A glutamate on a loop of the target, a bacterial transcriptional regulator of the ArsR family, sits where three loops of an antibody Fv meet. The site around it is rich in acidic side chains, interspersed with arginines.

Target sequence: MEERRLDLVAELLRALGHPLRLKILDFLREEERCVCEIIPAVGAEQSVVSKHLAVLRQAGVLEARKEGLRVLYRIRDPAILDLYDLAQDFVARRLGELAELAVGFQKPPKE

Starting Fv: VH: QVQLQESGPGLVKPSETLSLTCTVSGFPVSEANWHWVRQAPGKGLEWLGVILRDGATRYNTPFTSRLTISVDTSKNQFSLKLSSVTAADTAVYYCARGLNRYLDHWGQGTLVTVSS VL: EIVLTQSPDFQSVTPKEKVTITCRASQSVNNYFHWYQQKPDQSPKLLIKHATTLASGIPSRFSGSGSGTDFTLTINSLEAEDAATYYCQQTYSKTRTFGQGTKLEIK

Here is the predicted structure of the unmutated complex.
């Protein structure tokens, strides 16, 4: 039971571990979107976007519904965005520390 | 820090257009979604609408014919226009920021009274 | 339109008590659900986001629970400063909606 729980958490983290999948999450933050809108927003080929959507759906990050001839995707549980935002905060803070060490030719990001 | 401040006339005549501006400090107006919410005296919160990063707008059903929300990136501002106002539009108007749909920063609110 | 119905409308409470406020959605909103606190003559303040996650700077005596249609805000040991009106909000649909509010007063 404990090992299965860790496997599921690892699967979730792997599903988020791709820049295009993070771009898809960013595009879906505010509203569900059809595949027709996601493709140009991500800027990748349709087959590539479809594969990434499948990865996110299999991991339980996205869900889909039909509306006429369109398939609409949305983030199933917005708690995934809290995880993504924490990761972004971590990276931003580290970049600020690195910029400070690089002799201060630019100001680090401030909170 | 992110700060929001509403501005505009506090008194508007019936049938005219209510116009408010929200000035955003400490955050680019182009990088979030921006909401208007109002509260009639002694009443609850009423969501009016949002303008999204991509310029799309969503308005609450009673306001679809009267409400316009727009962004001015050069001034780091967004604004509200509500046409054909009546006494029922008397309220405190709040602007708010939404990054993940919830409203994490709010302005102080400004009272607008509709009276002749 | 998704209607949010809060209960109770008003509650008079004693400090140190546990307070529970409920909000029911007319259809599932998953966890696109938030709580706000509004003290007299102040702007609303985000309290709980995504049903259960405390907003930054919110004391741990506040907690949120529920998913789908039935949501609860709990204040585990009420303090005098918690006298306020509390609003639930759903953001599942394009038309966001608020509950009607629950006013808490201190006895």
């Amino acid at each position: 039971m404990e090992e299965r729980r860790l496997d599921l958490v690892a699967e979730l983290l792997r599903a988020l571990g791709h820049p295009l999948r993070l771009k898809i999450l960013d595009f879906l933050r505010e509203e569900e979107r059809c595949v027709c809108e996601i493709i140009p927003a991500v800027g990748a080929e349709q087959s590539v976007v479809s594969k990434h959507l499948a990865v996110l759906r299999q991991a339980g990050v996205l869900e889909a519904r039909k509306e006429g001839l369109r398939v609409l995707y949305r983030i199933r549980d917005p708690a995934i965005l809290d995880l993504y935002d924490l990761a972004q905060d971590f990276v931003a803070r580290r970049l600020g520390e690195l910029a400070e060490l690089a002799v201060g030719f630019q100001k680090p990001p401030k909170e | 820090q992110v700060q929001l401040q509403e501005s505009g006339p506090g008194l508007v005549k019936p049938s005219e257009t209510l116009s408010l501006t929200c000035t955003v400090s400490g955050f680019p107006v182009s990088e979030a979604n921006w909401h208007w919410v109002r509260q009639a005296p002694g009443k609850g919160l009423e969501w009016l609408g949002v303008i999204l990063r991509d310029g799309a707008t969503r308005y609450n059903t009673p306001f679809t014919s009267r409400l316009t929300i727009s962004v001015d990136t050069s001034k780091n501002q967004f604004s509200l226009k509500l046409s054909s106002v009546t006494a029922a539009d008397t309220a405190v108007y709040y602007c708010a920021r939404g990054l993940n749909r919830y409203l994490d920063h709010w302005g102080q609110g400004t009272l607008v009274t509709v009276s002749s | 339109e998704i209607v949010l119905t809060q209960s109770p409308d008003f509650q008079s409470v004693t400090p140190k008590e546990k307070v529970t406020i409920t909000c029911r959605a007319s259809q599932s909103v998953n966890n696109y659900f938030h709580w706000y606190q509004q003290k007299p003559d102040q702007s609303p303040k985000l309290l709980i986001k995504h049903a259960t996650t405390l907003a930054s700077g919110i004391p741990s005596r506040f907690s949120g629970s529920g998913s789908g249609t039935d949501f609860t805000l709990t204040i585990n040991s009420l303090e005098a400063e918690d006298a306020a009106t509390y609003y639930c909000q759903q953001t599942y649909s394009k038309t966001r909606t608020f509950g009607q509010g629950t006013k808490l007063e201190i006895k």

That glutamate is E30. Target residues carry no prefix, while binder residues take H: or L: for the heavy or light chain, numbered sequentially along each. Every structure and binding effect here comes from computation, not measurement. Each variant is made from, and compared with, the best design so far, called the reference.

Do H:N33S and L:R96K together give this binder better affinity than the starting reference has?

Result: Yes, better predicted affinity. In CDR-H1, the smaller serine keeps the asparagine's hydrogen bond and packing with E30. In CDR-L3, the lysine hardly reaches E30, where the arginine forms a salt bridge, and H:R53 now lies near the like-charged R29. These contacts do not explain the gain, and neither substitution can be credited alone. Both are carried forward.

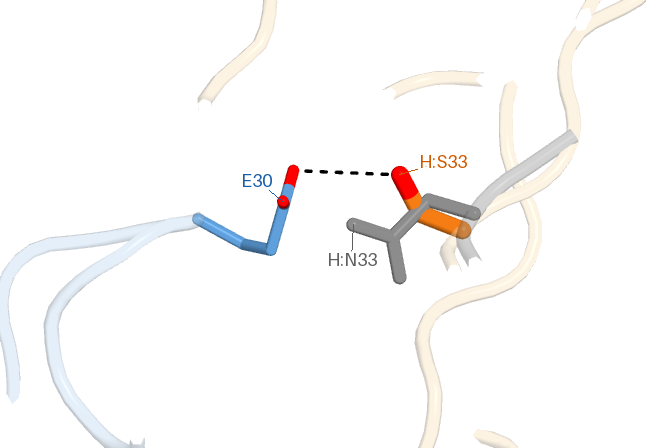
H:N33S beside target E30, with the old side chain in gray, the new one in orange and the target in blue. In every panel, a dashed line is a polar contact in that particular model; the text counts only contacts that most of the models share.

Does H:L52I favour binding or disfavour it?

Result: Favours it, in the prediction. Leucine at this CDR-H2 position rests against E30 and E31, isoleucine against E30 alone. Branching closer to the backbone may fit the space better, though the contacts show no obvious advantage. H:I52 joins the reference.

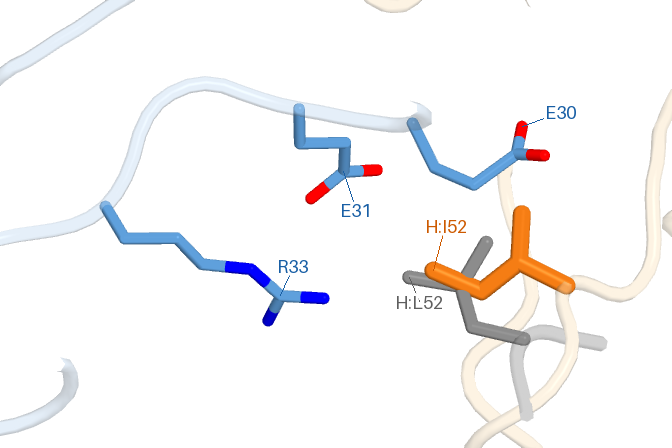
H:L52I with target E30, E31 and R33.

Is the L:N31D variant a weaker or stronger partner for the target?

Result: Much weaker, as modelled. The CDR-L1 asparagine hydrogen-bonds to D77. Aspartate still touches P78, but cannot donate that bond and sets a negative charge beside D77. Repulsion plausibly unsettles the neighbourhood, since L:N30 loses its bond to the R76 backbone and L:Y92 its hold on R74. The reference stands.

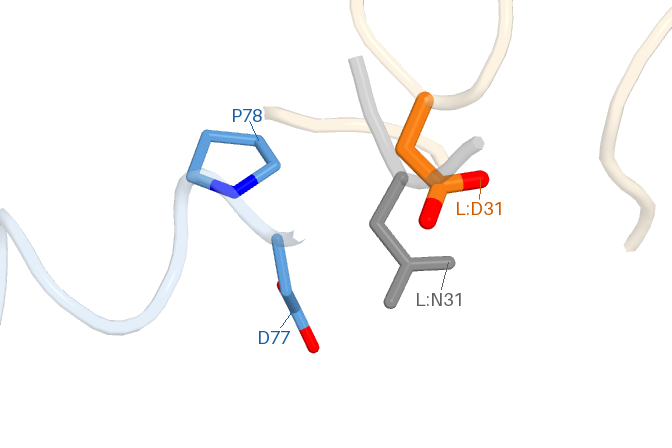
L:N31D with target D77 and P78.

Which label fits H:R53E with L:Y92V: beneficial, detrimental or neutral?

Result: Detrimental to predicted binding. In CDR-H2, glutamate removes a positive charge near R29 but finds no lasting contact. In CDR-L3, valine only grazes R74, which tyrosine both hydrogen-bonds to and lies against. H:I52 also slips off E30, while the H:N100 backbone gains a bond to it. Either substitution could be responsible, and neither is kept.

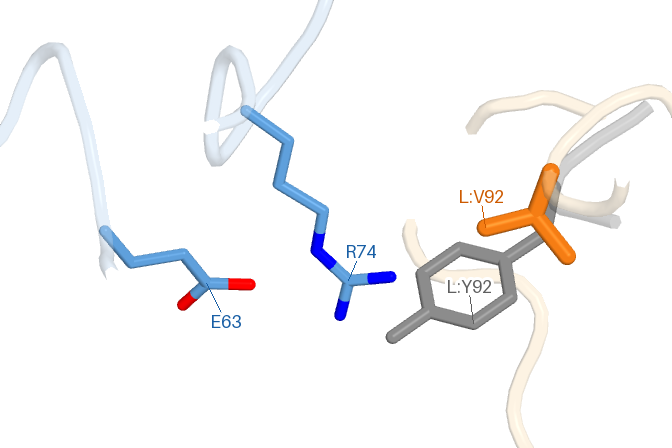
L:Y92V with target E63 and R74.

Is H:N100R deleterious to binding of the target?

Result: Yes, it is predicted to be severely deleterious. This CDR-H3 asparagine hydrogen-bonds to both R29 and D85 and leans on L81. With arginine, no reliable bound arrangement emerges. A short, neutral amide can serve a positive and a negative partner at once, which a long cation presumably cannot. Asparagine stays.

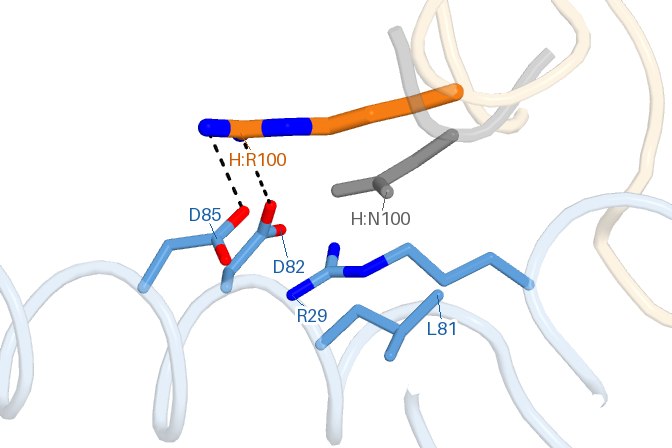
H:N100R with target R29, L81, D82 and D85.

Does L:Y92D give better affinity than the reference has?

Result: No, poorer computed affinity. Aspartate trades the tyrosine's hydrogen bond and packing for a salt bridge with R74. However, L:N30 and L:N31 lose their bonds to E63, the R76 backbone and D77, and H:R101 ends up near the positive R74. One new charge pair apparently does not repay those costs, so tyrosine remains.

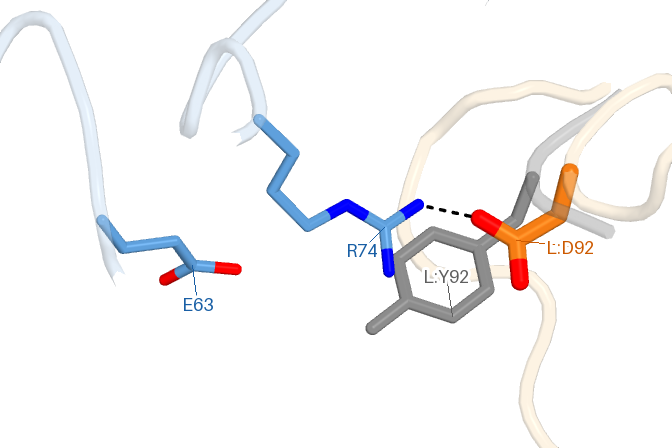
L:Y92D with target E63 and R74.

Does L:H50T favour binding or disfavour it?

Result: Neither, the prediction suggests. The CDR-L2 histidine sits against P78 and hydrogen-bonds to D82; threonine keeps only the P78 contact. The bond seems dispensable, perhaps because neighbouring L:K49 already pairs with D82. The reference keeps histidine.

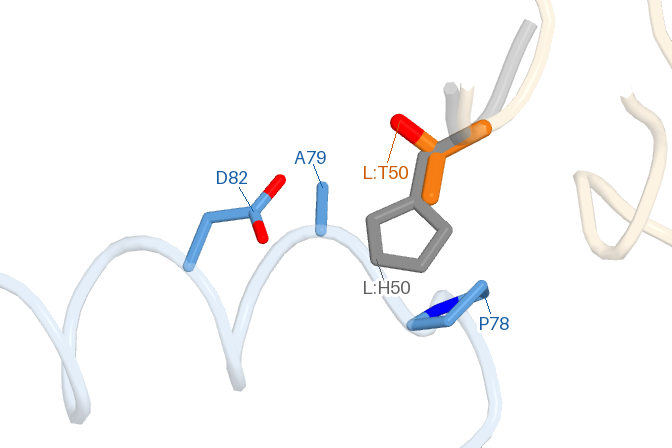
L:H50T with target P78, A79 and D82.

Is the variant with H:I52L and L:Y32F a weaker or stronger partner?

Result: Weaker, it appears from the modelling. Leucine regains its contact with E31. In CDR-L1, phenylalanine lies against I75 and P78 but lacks the hydroxyl that bonds to the I75 backbone. That loss may matter, but H:I52L undoes an earlier gain and could explain the decline by itself. Both are dropped.

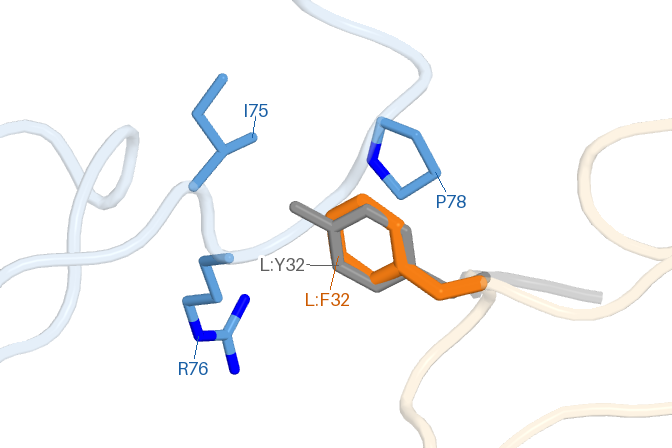
L:Y32F with target I75, R76 and P78.

Is the combination of L:N30L and L:K49T beneficial, detrimental or neutral?

Result: Strongly detrimental to modelled binding. In CDR-L1, leucine cannot make the asparagine's hydrogen bonds to E63 and the R76 backbone. In the framework, threonine scarcely reaches D82, ending the lysine's salt bridge. Two polar anchors vanish together, so their shares of the loss are unknown. The reference is unchanged.

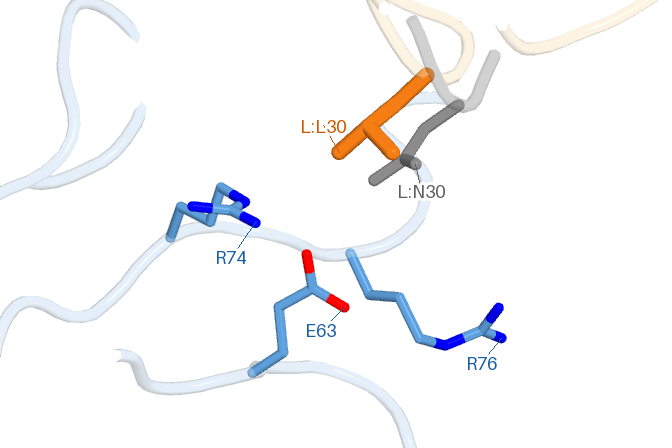
L:N30L with target E63, R74 and R76.

Is H:R101Y deleterious to binding?

Result: No; it is predicted to be advantageous. The CDR-H3 arginine bonds to the backbone of R29 and E30 and rests on E30. Tyrosine bonds to the backbone of L28, E30 and E31 and nestles against R29, E30, E31 and L81. H:R53 also engages E30 and the D26 backbone, although L:N31 leaves P78 and L:Y92 loses a bond to R74. Filling this space with an uncharged side chain probably helps. This variant becomes the reference.

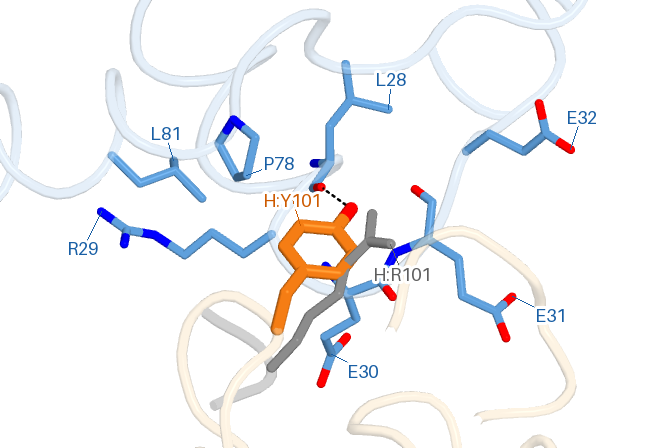
H:R101Y with target L28 to E32, P78 and L81.

Does H:N100I improve on the affinity of this reference?

Result: No, far poorer affinity is expected. Isoleucine touches E30 but gives up the contacts with R29, D85 and L81. Nearby, H:S33 and H:R53 lose bonds to E30 and D26, respectively, and new bonds from H:Y101 and L:Y92 evidently do not compensate. A hydrocarbon seems a poor match for two charged partners, and asparagine is retained.

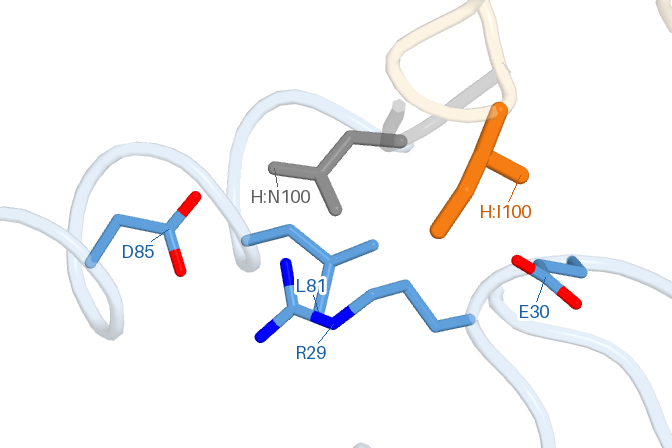
H:N100I with target R29, E30, L81 and D85.

Does H:Y101G favour binding or disfavour it?

Result: Disfavours it, as computed. With no side chain, glycine merely brushes R29 and E30, and the tyrosine's packing and hydrogen bonds disappear. H:R53 loses contacts with D26 and E30 too, suggesting that bulk here helps seat the adjacent loop. Tyrosine stays.

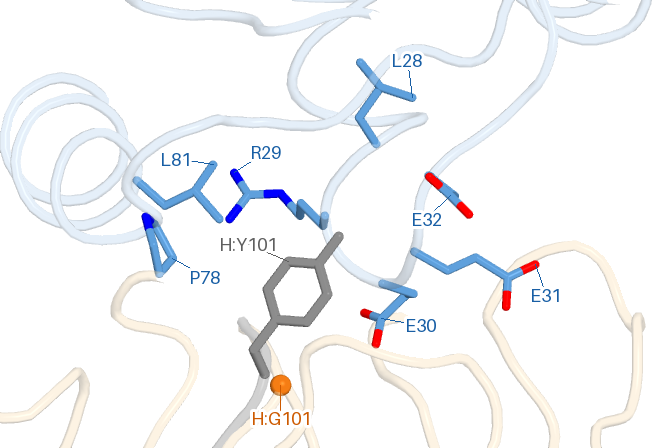
H:Y101G with target L28 to E32, P78 and L81.

Do H:N100Y and L:H50Q make a weaker or stronger partner?

Result: Far weaker, by prediction. Tyrosine keeps the bonds to R29 and D85 and adds packing, while glutamine holds P78 and A79 but releases D82. Elsewhere, H:S33 loses its E30 bond, and H:Y101 leaves L81 while gaining a bond to the R29 backbone. The contacts hardly account for so large a drop. Since L:H50T sheds the D82 bond harmlessly, crowding by the new ring is a reasonable suspicion, though this pair cannot establish it. Neither is adopted.

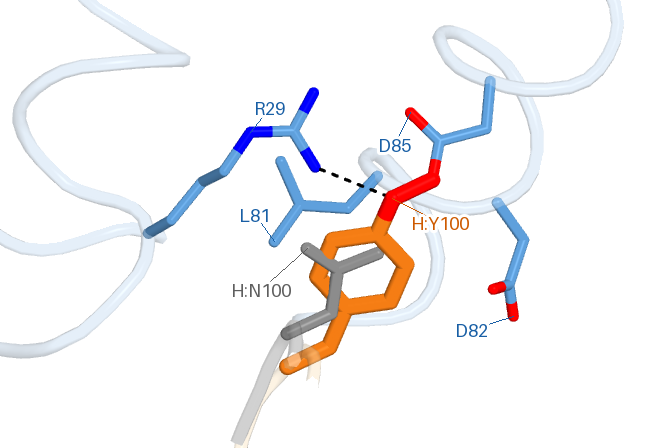
H:N100Y with target R29, L81, D82 and D85.

Which label suits H:R53W with L:Y32M: beneficial, detrimental or neutral?

Result: Detrimental, the modelling indicates. In this reference, H:R53 forms a salt bridge with E30 and bonds to the D26 backbone. Tryptophan replaces its polar links with packing against F27, R29 and E30. Methionine likewise touches I75 and P78 without the tyrosine's bond to the I75 backbone. Both exchange polar bonds for nonpolar contact, but their costs cannot be separated. Both are set aside.

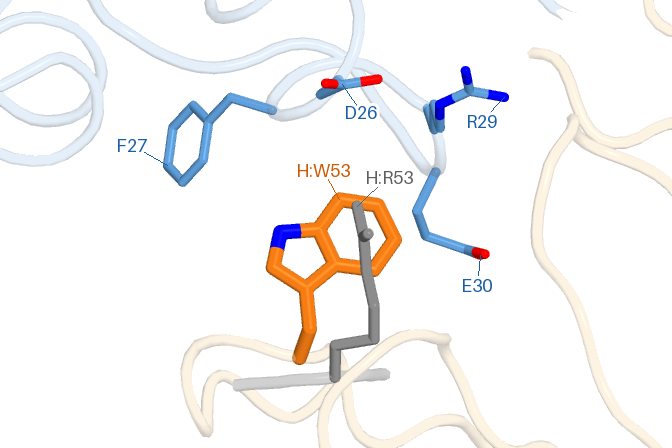
H:R53W with target D26, F27, R29 and E30.

Is H:Y101L deleterious to binding?

Result: No, it is about neutral in the prediction. Leucine packs against E30 alone and makes none of the tyrosine's bonds to the target backbone, and H:R53 loses its D26 bond. The contacts do not explain this tolerance. Taken with arginine and glycine, it suggests that uncharged bulk matters more here than hydrogen bonding. The reference keeps tyrosine.

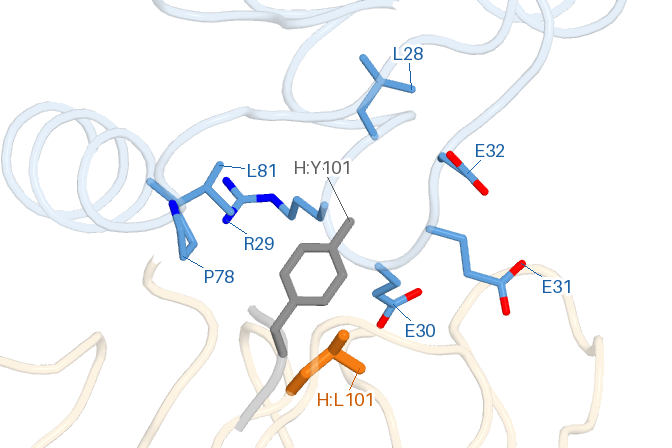
H:Y101L with target L28 to E32, P78 and L81.

Does L:Y32K give better affinity than the reference has?

Result: No, much poorer predicted affinity. Tyrosine bonds to the I75 backbone and covers P78, whereas the lysine variant yields no dependable placement on the target. A flexible, charged chain is probably a poor stand-in for a ring against proline. The substitution is not kept.

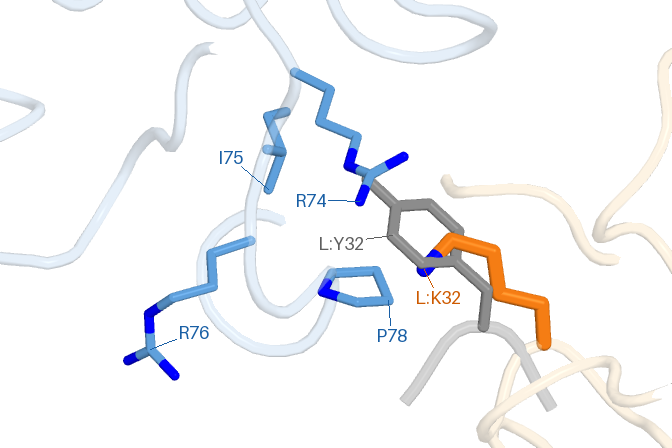
L:Y32K with target R74, I75, R76 and P78.

The best design overall carries H:N33S, H:L52I, H:R101Y and L:R96K. Its interface is modelled with confidence, and it is predicted to bind far better than the start.

Final Fv: VH: QVQLQESGPGLVKPSETLSLTCTVSGFPVSEASWHWVRQAPGKGLEWLGVIIRDGATRYNTPFTSRLTISVDTSKNQFSLKLSSVTAADTAVYYCARGLNYYLDHWGQGTLVTVSS VL: EIVLTQSPDFQSVTPKEKVTITCRASQSVNNYFHWYQQKPDQSPKLLIKHATTLASGIPSRFSGSGSGTDFTLTINSLEAEDAATYYCQQTYSKTKTFGQGTKLEIK

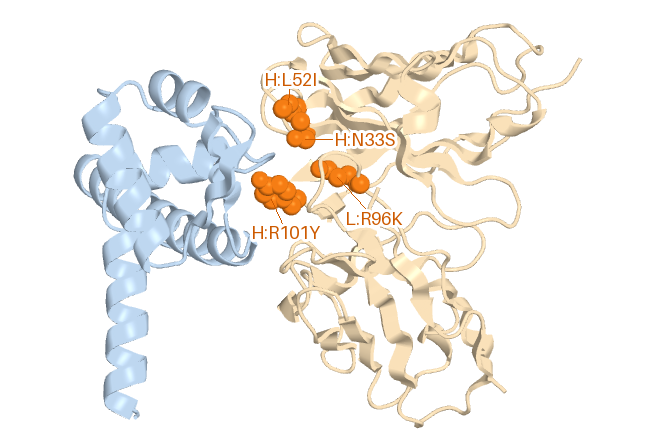
The whole final complex, with the target pale blue, the binder pale orange and side chains that differ from the start as orange spheres.

So what does this target want from a binder? Around the E30 loop, the predictions favour a bulky, uncharged residue at H:101, either tyrosine or leucine, and isoleucine over leucine at H:52. They strongly favour asparagine at H:100, linking R29 and D85. H:S33 and L:K96 are supported only as a pair. In the final model, H:R53, H:R58 and H:D54 meet E30, E31 and R33 with opposite charges.

Along the stretch from R74 to D82, the predictions favour tyrosines at L:32 and L:92, which combine packing with hydrogen bonding, and a neutral donor at L:31. They also favour keeping L:N30 and L:K49, tested only together, while L:50 tolerates threonine. They argue against an acid beside D77, arginine or isoleucine at H:100, glycine at H:101, lysine at L:32, and giving up the ring at L:92 for a salt bridge.